# Changing a minibinder's side chains against cobyrinic acid ac-diamide synthase

The target is cobyrinic acid ac-diamide synthase from Desulfovibrionaceae.

Target sequence: MGKIIAVVNNKGGVGKTTITVNLGHALTNRGSDVLIVDMDNQCNATSNFFQQVPDETLYELLDGDGLDPGKCIYPTPYDRLFFLPNTEDSGGLEPLFMAREDRGYSLLQQRLRDYVNQKYDFTIIDCPPNLGLFTLQAMTAADFVICPVTGGSKYAAVGLDRTINTIKYVQESLNPSLRFLRLVLNQIDRREGVDRAFITSAMINYPGLVFDTMIPRCTAVKQAEALGQTVIRAAPKATATIKFRKLALELLDMFQE

Starting binder sequence: MTPREILDRALRVVGRIIQAIIQNPDLRSFLISMLILIAADKEDSEETRREYLEEAERDTARYSPEEREQVMDVLRRALDEVRELRR

Modelled complex:
Amino acid sequence: MGKIIAVVNNKGGVGKTTITVNLGHALTNRGSDVLIVDMDNQCNATSNFFQQVPDETLYELLDGDGLDPGKCIYPTPYDRLFFLPNTEDSGGLEPLFMAREDRGYSLLQQRLRDYVNQKYDFTIIDCPPNLGLFTLQAMTAADFVICPVTGGSKYAAVGLDRTINTIKYVQESLNPSLRFLRLVLNQIDRREGVDRAFITSAMINYPGLVFDTMIPRCTAVKQAEALGQTVIRAAPKATATIKFRKLALELLDMFQE
Amino acid sequence: MTPREILDRALRVVGRIIQAIIQNPDLRSFLISMLILIAADKEDSEETRREYLEEAERDTARYSPEEREQVMDVLRRALDEVRELRR
């Protein structure tokens, strides 16, 4: 019934949190019930919603025998949008996972997947900016991966290849049902030749695997983040907001039928 | 060995080395992430090895010379270990 989407890339600064939060909000405006899960112990998504981290977070879900998921999921100021926060302390779980015989790959799947798929239309996981154990947990629990990428650097292509290889590896070893859904091109400025070349390269190298909707470089996004708001709330007419709404519609159209 | 078994074995062996040598938790997480990338990569060329090493140098530039040297030593061992496990 519900679908779990992991937002994944090997590099920081590609706007994973921005994509996660604003796509999630845009989906609720189309009538979906949406959960955002922060799996990054830097807590960038959590800090958008909470001044002070709640007592029950992803840490308690993944520690020991695991907390009931319903006790670590919270409402947000946005209708139909819910949030599972993280804490910086969750980085301390990684050594404990490494000590387990099974490395904890399936913990998120075992403890969260059935609950969220019964309650939400979409669960969107904001992964850490690396392809470590937490990202493996997210992809083991997920149905789909979305990969944000930015232009303006020749190194963007190398990080993307490694992300794709890791997705295939997870499909072969941990979650055969996992599907790479789409790249989303983020922070695009079509006036720059480097960004135009990047768009062309992405379309050639990943045919049929790039969202038609691209997210522009937009100062309104940074301004909204400073206010602790989605750009959809803070700047409803901004170009980025229009694009996030179109991205949500494009996503929903993929699941019609 | 299956891809799952290679990953599990690499994390067991190299993960213990990471925990013993690398004290900074951020660098431990970085190295675990690199190990997963190396295990997932089916290519085993000297060019690919050099690309991983160069990436690690760029990504750890803000750390002390001693920390960077430790990261590079462990990463070289990780590359060697995964190669051995595939043989």

Every structure and outcome here comes from computed predictions of the interface, not from measurement.

## Step 1: Y52F

The parent sequence, meaning the best design so far, is initially the starting binder. Its Y52, on helix 3, rests against target R162, and Y52F removes only the ring's hydroxyl.

The modelled interaction gets much weaker, and the substitution is dropped. The variant has no reliable placement on the target, so contacts cannot explain the loss. One possibility is that the polar edge of tyrosine suits the surroundings of a charged arginine better than a bare ring does.

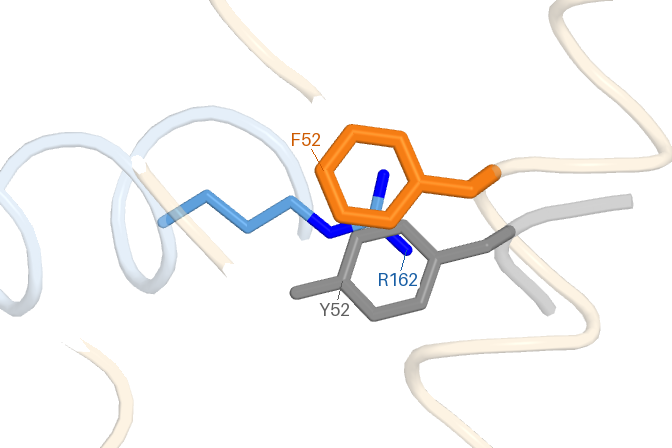
Y52F is shown near target R162 with the variant laid onto the parent's pose, the old side chain in gray, the new one in orange and the target residue in blue. Dashes in these pictures mark polar contacts in a single prediction; the text goes by what most predictions agree on, which may be fewer bonds.

## Step 2: E55R

Binder E55, also on helix 3, forms a salt bridge with target R162. E55R reverses its charge.

The calculation strongly disfavors this substitution, so E55 stays. R55 hydrogen bonds to the backbone of target N10, while binder D41 and E51 form salt bridges with R162. Farther away, binder L11 loses contact with target Y105. The replacement bridges apparently do not compensate, which suggests that an acid fits this position beside R162 better than another positive charge.

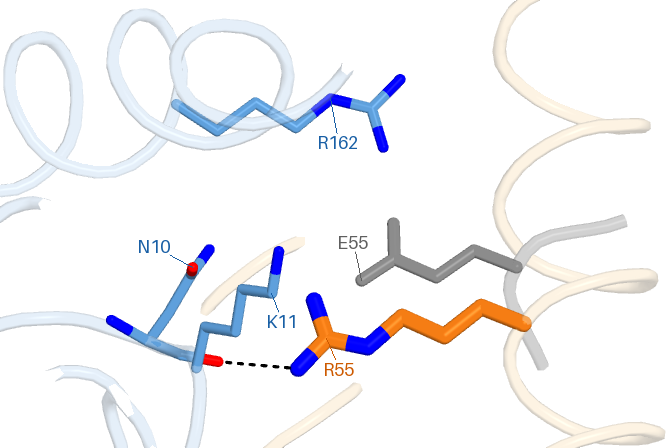
E55R is shown with target N10, K11 and R162.

## Step 3: L7Y+A40Q

On binder helix 1, L7 lies against target Y105 and Y169, and A40 on helix 2 also meets Y169. L7Y+A40Q makes both side chains larger and more polar.

This variant is predicted to bind far more weakly and is set aside. The model offers no dependable arrangement of the complex. Crowding around Y169 is a plausible cause, but the effects of the two substitutions cannot be separated.

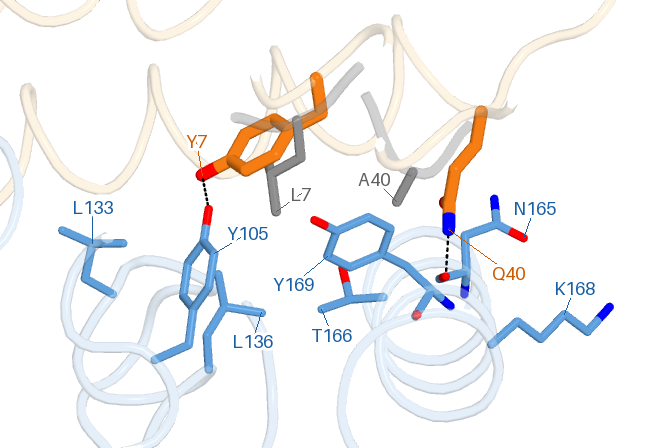
L7Y+A40Q is shown among target residues including Y105, L133, L136 and Y169.

## Step 4: I32V+D41E

Binder I32, on helix 2, contacts target E94 and M98, while the binder's loop residue D41 only grazes target N165. I32V+D41E shortens the first side chain and lengthens the second.

Predicted binding is essentially unchanged, and the parent sequence is retained. V32 still meets E94 and M98 and also touches target L133, whereas E41 finds no consistent partner. A smaller nonpolar residue seems adequate at position 32, and the glancing contact at 41 probably contributes little, although opposing effects could be cancelling.

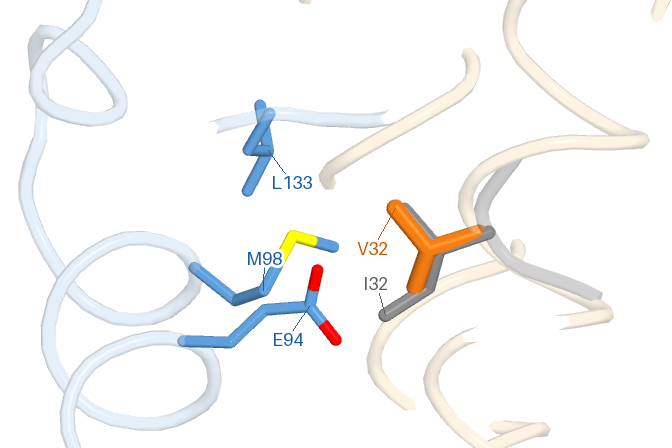
I32V is shown with target E94, M98 and L133.

## Step 5: G15L

G15, on binder helix 1, makes only marginal contact with target M98. G15L puts a branched hydrophobic side chain where there was none.

The result is a much weaker modelled interaction, so glycine remains. With no trustworthy bound structure, the reason is uncertain. Leucine generally suits both helices and methionine neighbors, but this spot may simply lack room for it.

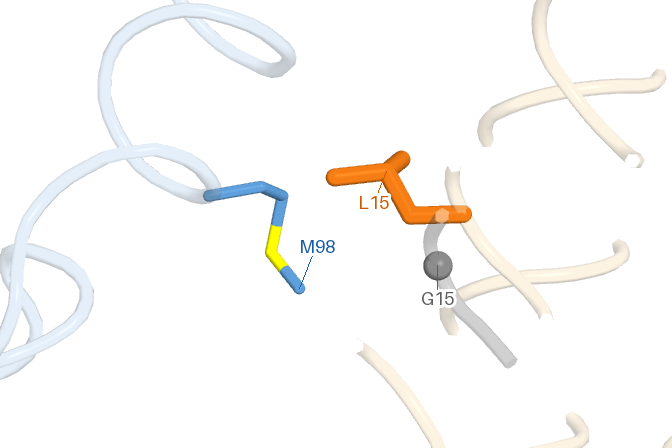
G15L is shown beside target M98.

## Step 6: D8E

Binder D8, on helix 1, makes a backbone hydrogen bond with target R103 and also hydrogen bonds to target Y105. D8E keeps the charge and adds a methylene group.

It is heavily disfavored by the calculation and is not kept. The prediction fails to settle on a binding geometry. Hydrogen bonds are sensitive to distance and angle, so the extra length may push the carboxylate out of position.

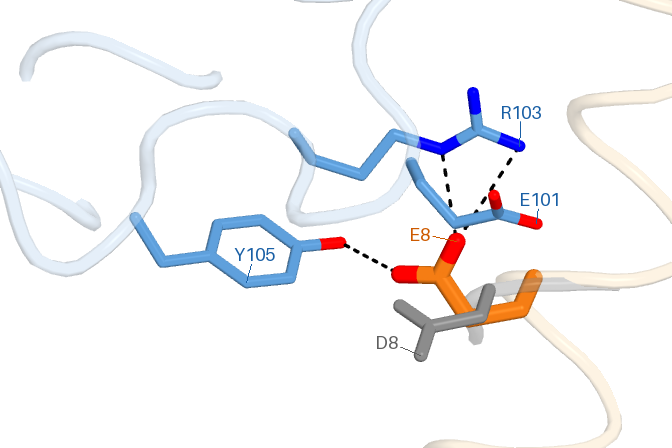
D8E is shown with target E101, R103 and Y105.

## Step 7: A39L

A39, near the end of binder helix 2, brushes target Y169. A39L enlarges it while keeping it nonpolar.

Predicted binding weakens sharply, leaving the parent sequence in place. No new contacts can be assigned with confidence. The leucine may collide with Y169 or disturb the binder's own helices, since a light contact does not necessarily signal a cavity to fill.

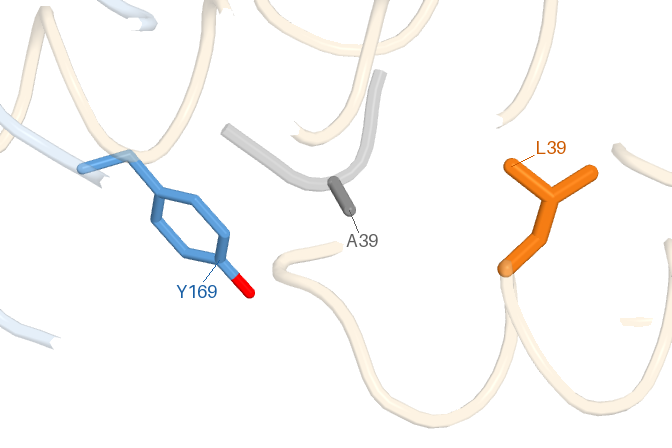
A39L is shown near target Y169, with the variant laid onto the parent's pose.

## Step 8: E51D

Binder E51, on helix 3, lies at the fringe of target R162. E51D shortens this acidic side chain.

The calculation shows no clear preference, and E51 is retained. D51 has the same faint contact with R162. Neither acid appears to do much at the interface here, which would explain why length matters less than at position 8.

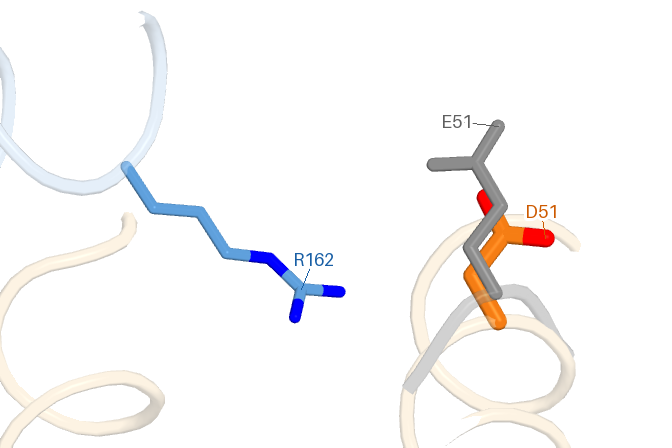
E51D is shown near target R162.

## Step 9: R4K+I32T

R4, on binder helix 1, leans on target Y105 and L174, and binder I32 meets target E94 and M98. R4K+I32T preserves the positive charge at the first site and introduces a hydroxyl at the second.

The modelled interaction gets weaker, so neither substitution is carried forward. K4 keeps the old partners and adds target S173. T32 touches target L133 but loses E94 and M98, and binder Q19 comes against target P95. A small polar residue pulling away from M98 is a reasonable explanation, given that valine preserved that contact, but R4K may share responsibility.

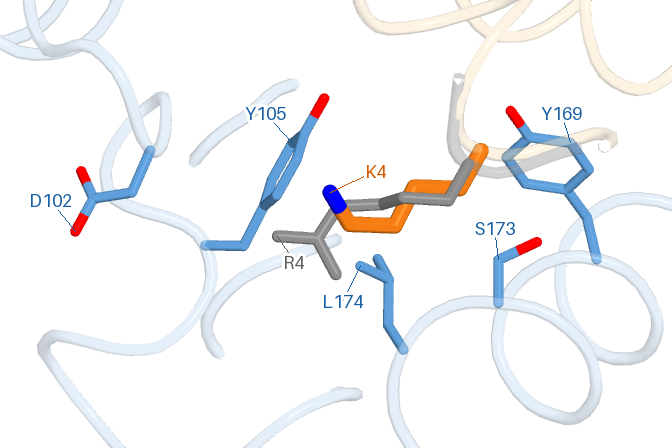
R4K is shown with target residues including Y105, S173 and L174.

## Step 10: L37Q

Binder L37, on helix 2, makes a hydrophobic contact with target L131. L37Q replaces its branched hydrocarbon with a side chain ending in an amide.

The variant is predicted to bind more tightly and becomes the parent sequence. Q37 still touches L131, and now also hydrogen bonds to target N10 and lies against target R162. One helical turn away, binder S33 gains a hydrogen bond to the backbone of L131. Glutamine probably suits this mixed environment because its methylene groups can preserve nonpolar contact while its tip engages a polar neighbor.

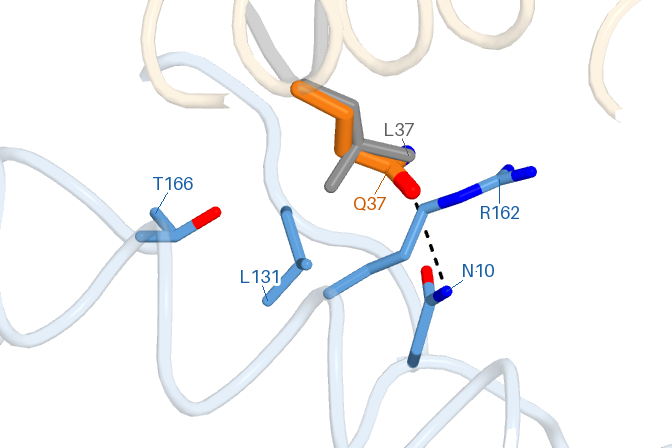
L37Q is shown with target N10, L131, R162 and T166.

## Step 11: L7R+I32M

In the new parent sequence, L7 sits against target Y105 and Y169, and I32 contacts target E94, M98 and L133. L7R+I32M introduces a charge at the first position and a flexible, unbranched side chain at the second.

The calculation disfavors the pair by a wide margin, and it is discarded. No convincing bound arrangement emerges. Burying a charge where leucine met the tyrosines could be costly, although this step alone cannot identify the cause.

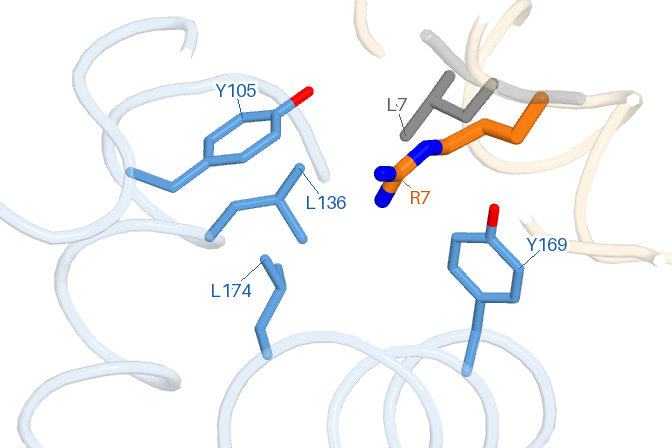
L7R is shown with target Y105, L136, Y169 and L174.

## Step 12: I32M

I32M now appears alone, changing the binder residue that meets target E94, M98 and L133.

The modelled interaction holds about level, so the parent sequence keeps isoleucine. M32 retains M98 and L133 but not E94. Binder Q19 gains contact with M98 as binder L11 loses it, and the hydrogen bond from binder S29 to E94 disappears. This patch seems able to rearrange around different nonpolar shapes. The result also points to L7R as the likely source of the loss in step 11.

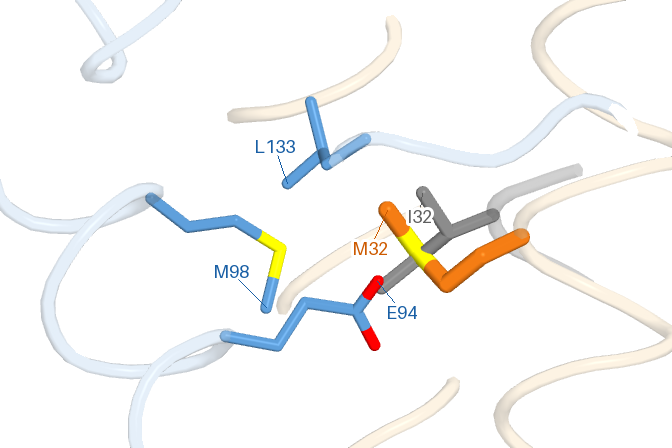
I32M is shown with target E94, M98 and L133.

## Step 13: D59Q

In the parent sequence, D59 on helix 3 forms a salt bridge with target K11. D59Q exchanges the acid for a longer, neutral amide.

Predicted binding stays much the same, and D59 remains. Q59 has no persistent contact with the target, and binder I32 no longer reaches target L133. The bridge appears dispensable, perhaps because water competes effectively for these charges.

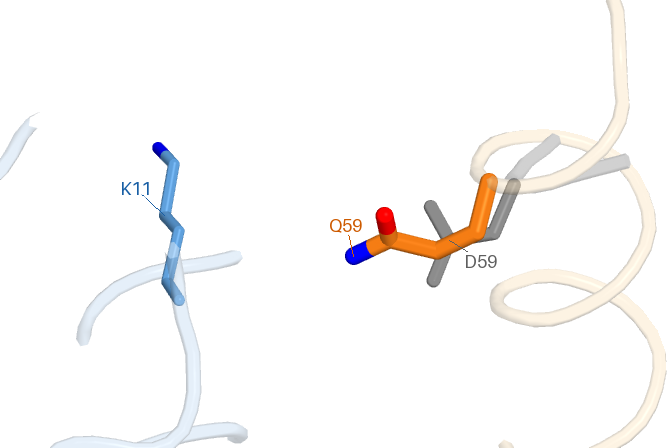
D59Q is shown near target K11.

## Step 14: R12E+K42P

Binder R12, on helix 1, is only just in contact with target R103, and the binder's loop residue K42 skims target E172. R12E+K42P reverses the first charge and replaces the lysine with proline.

The pair is favored by the calculation and joins the parent sequence. E12 still only grazes R103, and P42 lightly touches target N165, so the contacts do not explain the gain. E12 may relieve repulsion from R103, since charges act at a distance, or proline may stiffen the loop in a useful shape. Neither substitution can be credited individually.

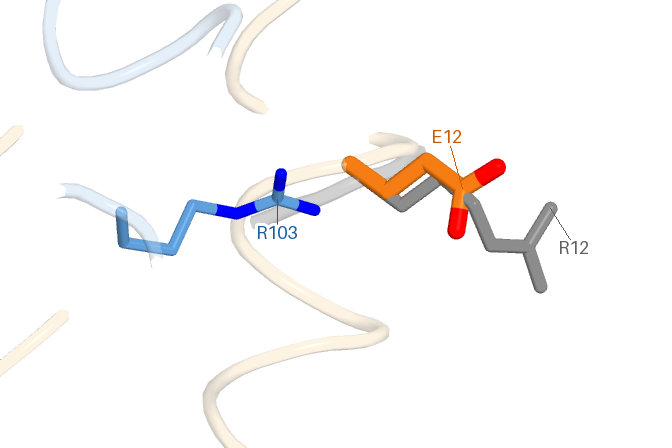
R12E is shown near target R103.

## The resulting design and what the predictions favor

The best design overall carries R12E+L37Q+K42P and is predicted to bind much more tightly than the starting binder, with a confidently modelled interface.

Final binder sequence: MTPREILDRALEVVGRIIQAIIQNPDLRSFLISMLIQIAADPEDSEETRREYLEEAERDTARYSPEEREQVMDVLRRALDEVRELRR

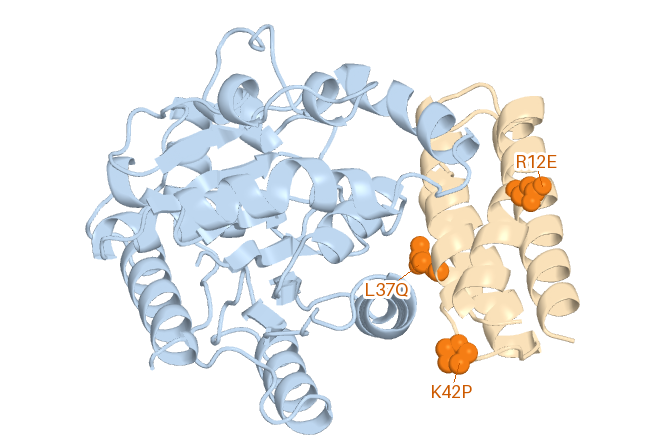
The whole final complex is shown with the target in pale blue, the binder in pale orange and the side chains that differ from the start as orange spheres.

On binder helix 1, the predictions favor leucine at position 7 against target Y105 and Y169, and a short acid at 8 by target R103 and Y105. Binder R4 and L11 flank these contacts. On helix 2, they favor a nonpolar residue at 32 against target M98, with some freedom of shape, while the untested binder I36 covers target G132, L133 and L136. Glutamine is preferred at 37, where it can touch target L131 and hydrogen bond to target N10.

On helix 3, the calculation favors tyrosine at 52 beside target R162 and an acid at 55, which pairs with target K11 and R162 in the final model. Binder positions 51 and 59 look more forgiving. Glutamate at 12 and proline at 42 are supported only as a pair.

The predictions argue against bulk at binder positions 15 and 39, a longer acid at 8, loss of the hydroxyl at 52 and a positive charge at 55. Less certainly, because the evidence comes from paired substitutions, they also discourage large polar or charged residues at 7, glutamine at 40 and a small polar residue at 32.